Reshaping a nanobody against a Chloroflexota thioesterase domain protein

The site on this thioesterase domain-containing protein from Chloroflexota posed a problem of mixed chemistry. Valines on its strands lay among charged and polar side chains, next to an aspartate-rich loop. A binder had to cover the nonpolar surface without stranding the polar groups around it.

Target: MATDPTTDLDGFVHESPFAELLDMRVSDPDDGSSVVVMPINARHLQQAGRVQGGIVVALADYAMYRAIKALLKPGEGTTTIEIKVNFLAAAQKGELTATAKIISPGHRLMVGEMEVKDQHGKLIAQGLGTYMVLQPRN

Starting nanobody: QVQLVESGGALVQPGGSLRLSCAASGFSKRIAISRWYRQAPGKEREWVAGMVRSDGYKSYEDSVKGRFTISRDDARNTVYLQMNSLKPEDTAVYYCNVYTSPDYWGQGTQVTVSS

Structure prediction before any mutation:
Amino acid sequence: MATDPTTDLDGFVHESPFAELLDMRVSDPDDGSSVVVMPINARHLQQAGRVQGGIVVALADYAMYRAIKALLKPGEGTTTIEIKVNFLAAAQKGELTATAKIISPGHRLMVGEMEVKDQHGKLIAQGLGTYMVLQPRN
Amino acid sequence: QVQLVESGGALVQPGGSLRLSCAASGFSKRIAISRWYRQAPGKEREWVAGMVRSDGYKSYEDSVKGRFTISRDDARNTVYLQMNSLKPEDTAVYYCNVYTSPDYWGQGTQVTVSS
């Protein structure tokens, strides 16, 4: 189906219910890269008032997925093999921006780098990911 | 050639208003995020406002929320910052930033709020 929208969780059409749950907004500029913005809200915070690490990983992973999706051929899919994220600084308020870039666009495996910055451009996290290209079913 | 040209900076009295413009030209890639920053003398550059192009989501630094509004005109490829109820602490050079992978910066426009 060329125009089958994702199930609406809040009365709006969304590409990914998980991205909507976390208030992630995609604005891809070009092939081989992606940018995802996440305004920080209470659901992202751990007890001490800092964004929980798992949320940062989810944001980075989604940015990488978007970058890979832009390079897939019709009918191809992708799945995560490995993602590693180093947490470099805490974030508490404002917004986080994740960017991803594919550094090894292989036929079977793609390796990319991602970074997460706060609204001031401070590096919050940095990582690498390996994703497998899935071929369409016969 | 990729260019960002800010304009609209001026000397204004406290309580006044200004509209800053950032005209983008020469871009072959879609602008994904537009942002305004400012830098006061002797201070680090700080974020003021941002806009996500895809859905029009707008965000603001706490000290300007309710006074400043970011907007865009797609036909003119221009981003605006409407600044109302200006205060002396808003005095700074204001910079436009756009992200197209990579970032691009304008040269800045001076806003001075003084009696």

All structures and binding effects described here were inferred by computation, not observed. Numbering runs sequentially along each chain rather than by an antibody scheme, and residues belong to the binder unless marked as the target's.

Trial 1. The replacements were R30K and A32L in CDR1, with V52L and G56P in CDR2. R30 had grazed target D28 and P29, A32 had rested on target S27 and P29, V52 had covered target V37, and G56 had no steady partner. Together they were expected to help, and the variant became the running best. L32 traded target P29 for V35 and kept a backbone hydrogen bond to target S27, while L52 also reached target R25. The longer nonpolar side chains probably covered the strands better, though neither was tested alone.

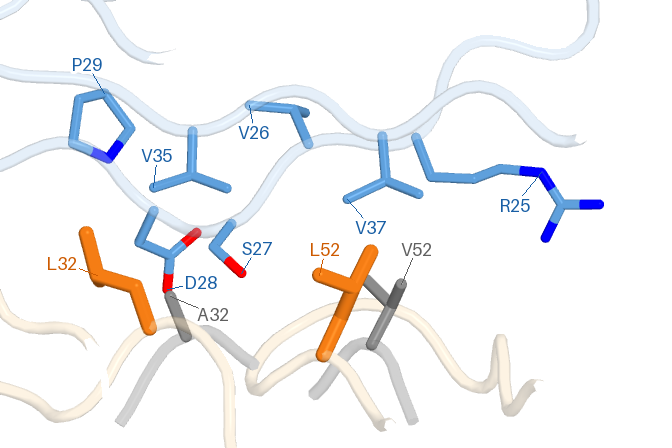
Binder A32L and V52L near target R25, S27, V35 and V37, with old side chains gray, new ones orange and target residues blue. In every panel, a dashed line is a polar contact in that particular model; the text follows the consensus of the predictions, so the two can differ.

Trial 2. Next came L32W, I33L, Y57R and S59G. L32 and I33 had packed against target V35. Y57 had lain across target R25, V37 and P39 and, like S59, hydrogen-bonded to target E95. The set was expected to hurt badly, and no reliable binding geometry emerged. Tryptophan may have crowded the strand, or arginine may have been repelled by target R25.

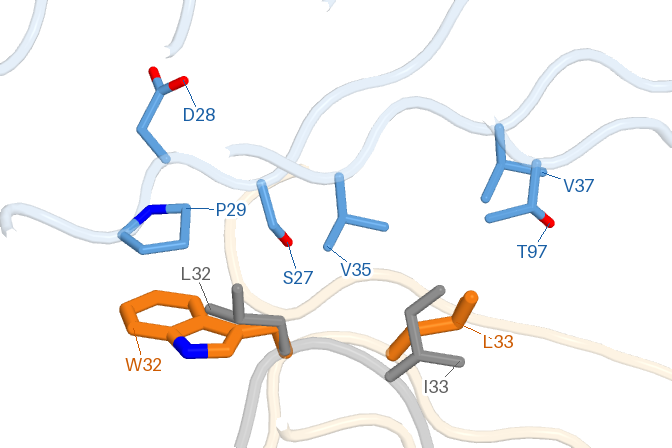
Binder L32W and I33L beside target S27, P29, V35 and V37.

Trial 3. L32F was combined with D55S, Y57Q and S59K. L32 had touched target S27 and V35, D55 had formed a salt bridge with target R25, and Y57 and S59 had shared target E95. These replacements were expected to hurt severely, and the nanobody could not be placed with confidence. Three neighboring CDR2 contacts had been altered at once, possibly too many for the loop.

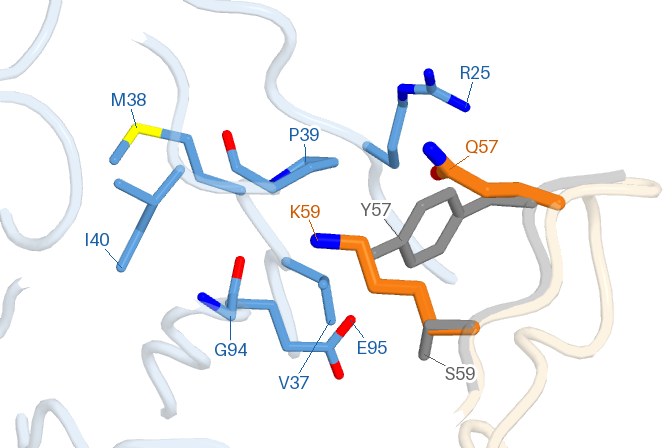
Binder Y57Q and S59K, overlaid on the earlier pose, near target R25, V37, P39 and E95.

Trial 4. R53Q, S54T, D55R and Y57H all fell in CDR2. R53 had brushed target S27, S54 had hydrogen-bonded to target D28, and D55 and Y57 had both met target R25. The combination was expected to hurt. R55 found a salt bridge with target E15 but sat near the like charge of target R66. H57 still reached target R25, V37 and E95, but not P39. Repulsion and a smaller ring may have outweighed the new pairing.

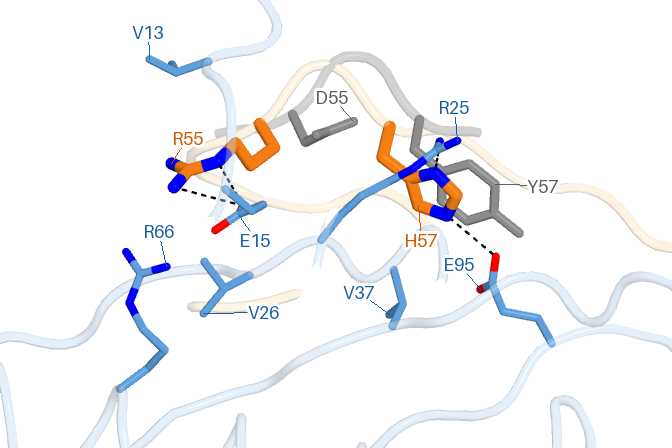
Binder Y57H and D55R among target E15, R25, V37, R66 and E95.

Trial 5. This variant carried L32R, I33K, D55F and Y57F. L32 and I33 had covered target V35, D55 had paired with target R25, and Y57 had bonded to target E95. It was expected to hurt greatly, and its placement was uncertain. Charged side chains are costly to bury against valine, and phenylalanine lacks tyrosine's hydroxyl, so either could have contributed.

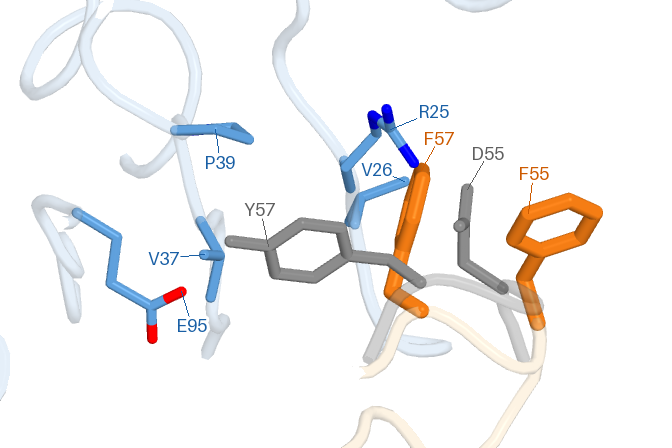
Binder Y57F and D55F, overlaid on the earlier pose, near target R25, V37, P39 and E95.

Trial 6. Y57G was paired with S101L in CDR3. Y57 had spanned target R25, V37, P39 and E95, whereas S101 had only skimmed target S33. With no dependable complex modelled, the pair was expected to hurt badly. Removing the well-connected tyrosine seemed the likelier cause, although the leucine could not be excluded.

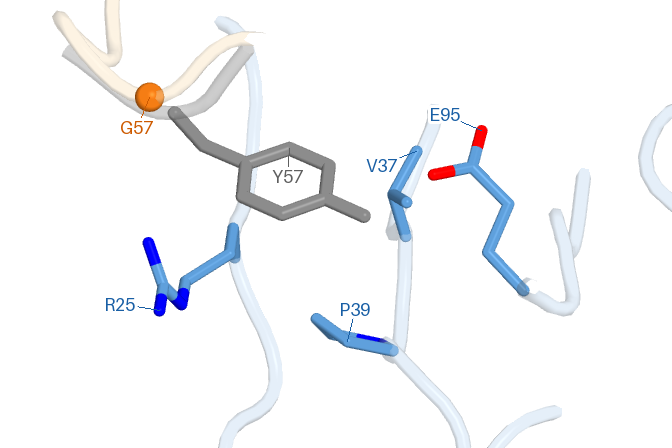
Binder Y57G, overlaid on the earlier pose, facing target R25, V37, P39 and E95.

Trial 7. S59F and Y99W changed CDR2 and CDR3. S59 had hydrogen-bonded to target E95, and Y99 had packed against target V35 and T99. The two were expected to hurt. F59 leaned on target V37 and E95, and W99 added target S33. The extra packing may not have repaid the cost of covering a carboxylate with a ring that cannot hydrogen-bond to it.

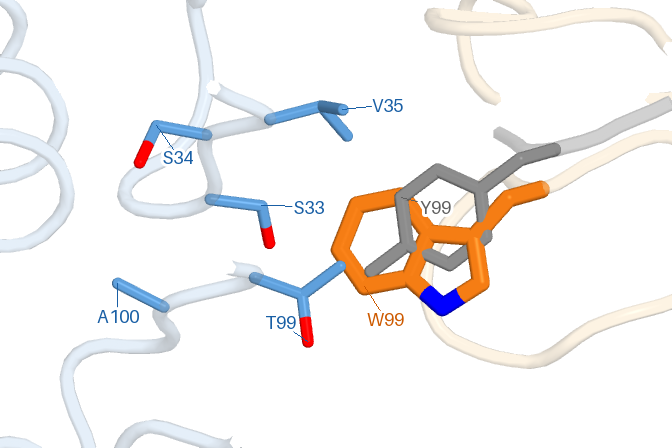
Binder Y99W beside target S33, V35 and T99.

Trial 8. The replacements were L32N and S54L. L32 had lain against target S27 and V35, and S54 had hydrogen-bonded to target D28. This pair was expected to hurt. N32 made new hydrogen bonds with target S27 and D28 but left V35, while L54 rested on target S27. Polar bonds, which compete with water, were perhaps a poor exchange for covering the valine.

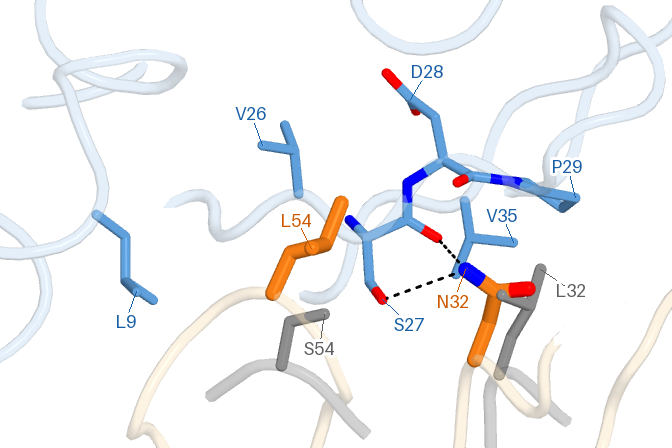
Binder L32N and S54L near target S27, D28, P29 and V35.

Trial 9. L32D came with D55K, Y57G and S59G. The old residues had engaged target V35 through L32, target R25 through D55 and Y57, and target E95 through Y57 and S59. The changes were expected to hurt a great deal and gave no trustworthy pose. The glycines removed both CDR2 partners of target E95, and the new charges plausibly clashed with the target's acidic loop and R25.

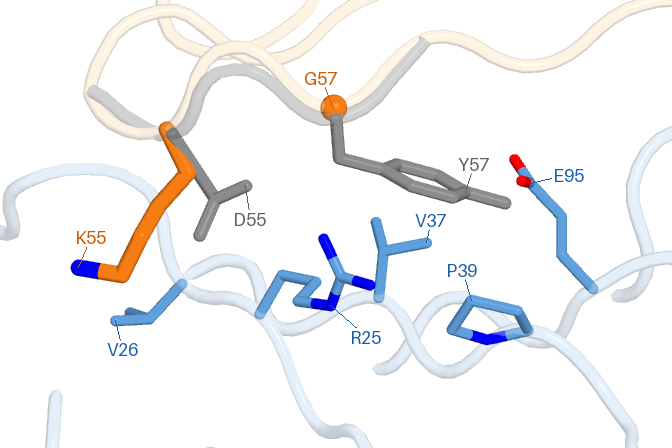
Binder Y57G and D55K, overlaid on the earlier pose, near target R25, V37, P39 and E95.

Trial 10. I33K, Y57R, S59I and Y99F touched all three CDRs. I33 and Y99 had packed on target V35, while Y57 and S59 had bonded to target E95. The result was expected to hurt heavily, with the binding geometry unresolved. Lysine beside a valine and arginine beside target R25 were both plausible liabilities.

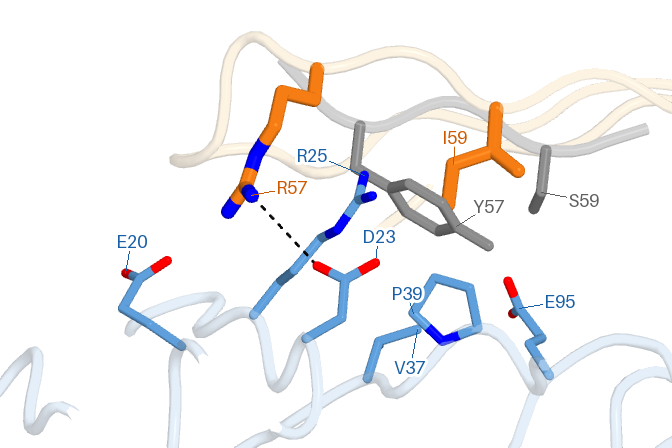
Binder Y57R and S59I near target R25, V37, P39 and E95.

Trial 11. I33L was joined by S54G. I33 had packed against target V35, and S54 had bonded to the side chain and backbone of target D28. These were expected to help, and both entered the running best. L33 stayed on target V35, and G54 had no steady contact. Nearby, L32 gained target S34, L52 gained target V35, and R35 formed a salt bridge with target E95. The loops may have settled more closely, more than making up for the lost hydrogen bonds.

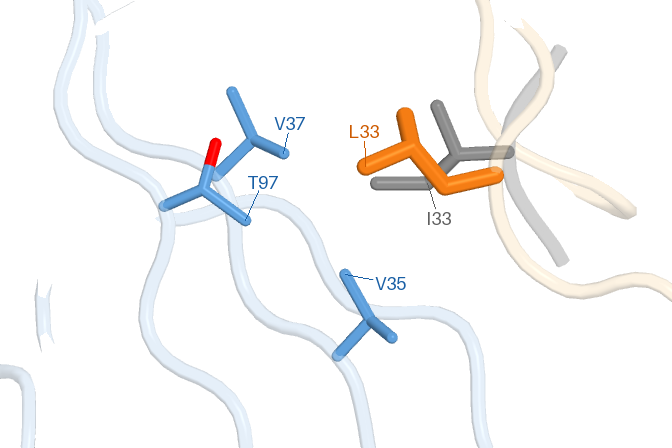
Binder I33L beside target V35, V37 and T97.

Trial 12. The set was L33R, L52I, S59T and S101N. L33 and L52 had both covered target V35, S59 had bonded to target E95, and S101 had grazed target S33 and K101. It was expected to hurt substantially. T59 kept the hydrogen bond, but R33 only brushed target V35 and I52 lost it. Uncovering that valine was the likeliest explanation.

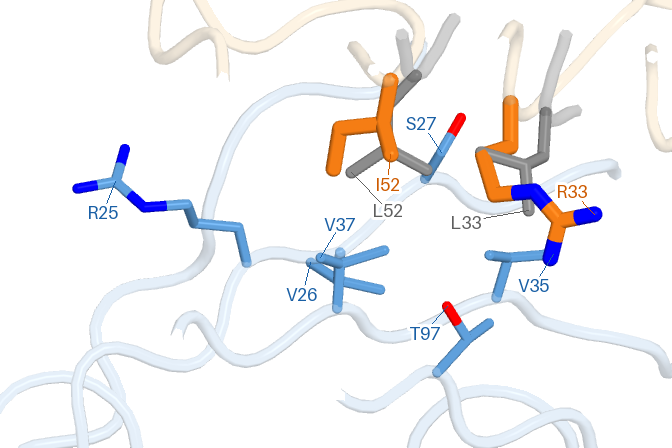
Binder L52I and L33R near target R25, S27, V35 and V37.

Trial 13. Here the replacements were L32Y, D55S, P56T and S59H. L32 had packed on target P29, S34 and V35, D55 had paired with target R25, P56 had no steady contact, and S59 had bonded to target E95. The group was expected to hurt badly. H59 preserved its bond, but S55 lost the salt bridge, and Y32 lay on target S27 and P29, away from V35. The ring probably fitted the strand less well than leucine had.

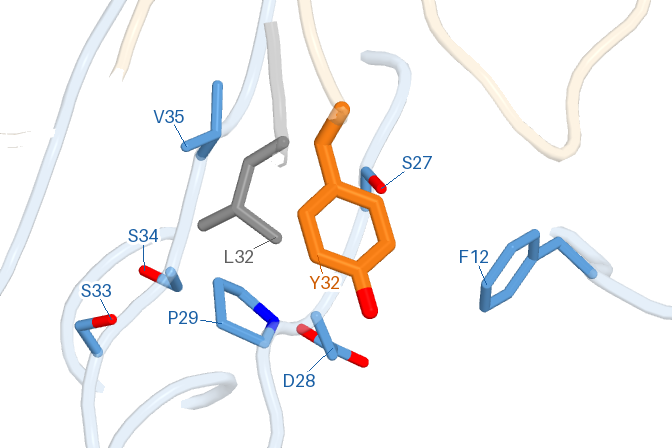
Binder L32Y near target S27, P29, S34 and V35.

Trial 14. K29R in CDR1 accompanied D55N, T100A and D103E. K29 and D55 had formed salt bridges with target D31 and R25, respectively. T100 had no steady partner, and D103 had scarcely reached target K117. The four were expected to help and joined the running best. R29 paired with target D30 and hydrogen-bonded to target S33 and the loop backbone, while the longer E103 formed a salt bridge with target K117. N55 gave up target R25 for F12 and the V26 backbone. Arginine's several donors probably suited the acidic loop, but no single replacement could be credited.

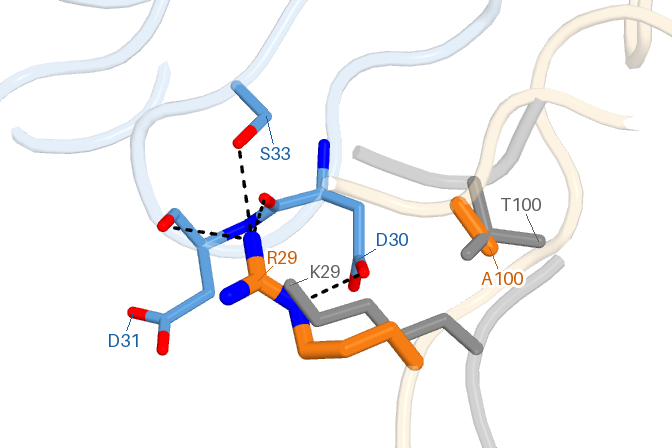
Binder K29R and T100A, with target D30, D31 and S33.

Trial 15. R35K was tried with G54Y, P56E and Y57Q. R35 had held target E95 and T97, G54 had skimmed target D28, P56 had come to rest on target F12, and Y57 had covered target R25, V37 and P39. They were expected to hurt severely, and no convincing pose was found. Crowding at position 54 or the loss of the ring at 57 could have been responsible.

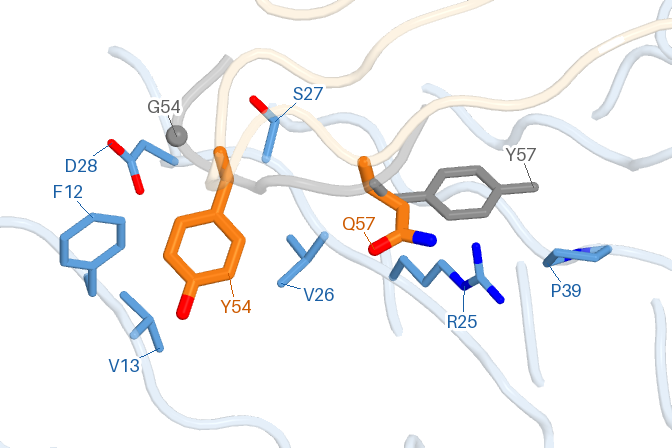
Binder Y57Q and G54Y near target F12, R25, D28 and P39.

Trial 16. L52R, G54F, Y57W and Y99W each added bulk. L52 had spanned target R25 to S27 as well as V35 and V37, G54 had grazed target D28, Y57 had reached target P39 and E95, and Y99 had covered target V35 and T99. This variant was expected to hurt greatly and had no reliable placement. The interface may have lacked room for the rings or for a buried charge.

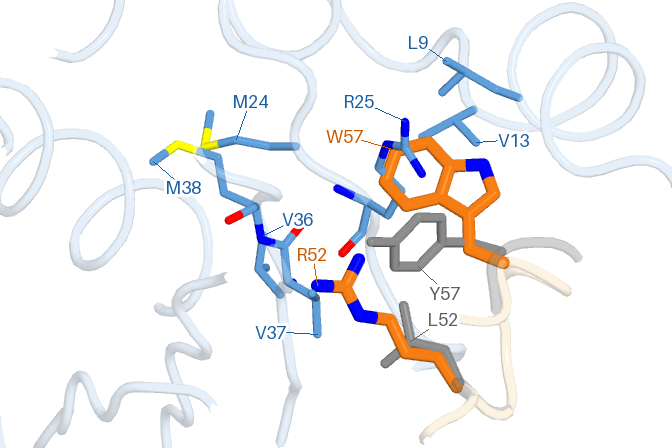
Binder L52R and Y57W, overlaid on the earlier pose, near target M24, R25 and V37.

The overall best came from trial 14 and carried K29R, R30K, A32L, I33L, V52L, S54G, D55N, G56P, T100A and D103E. Its interface was modelled with confidence, and it was predicted to bind far better than the starting nanobody.

Final nanobody: QVQLVESGGALVQPGGSLRLSCAASGFSRKILLSRWYRQAPGKEREWVAGMLRGNPYKSYEDSVKGRFTISRDDARNTVYLQMNSLKPEDTAVYYCNVYASPEYWGQGTQVTVSS

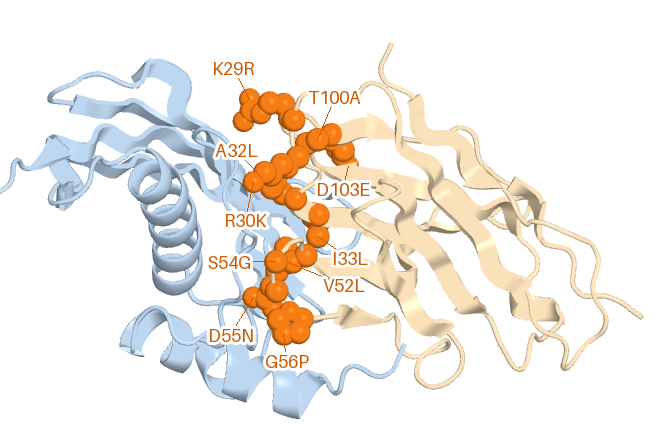
The final complex, with the target pale blue, the binder pale orange and side chains differing from the start as orange spheres.

The predictions favored a nonpolar center over target V35 and V37, built from leucines at 32, 33 and 52 alongside Y99. They also favored Y57, which lay across target R25, V37 and P39 and shared target E95 with S59 and R35. Every variant that replaced Y57 or S59 was expected to hurt, though neither was changed alone. Around the rim, the preferred design had glycine at 54, N55 and P56 against target F12, arginine at 29 for the target's acidic loop, and glutamate at 103 for target K117. Framework Y37 and W47 stayed against target Q119 and H120 and were never varied. The predictions argued against charges at 32, 33 or 52, aromatic rings at 32 or 54, positive charge at 55 or 57, and giving up the cover of target V35 for extra hydrogen bonds.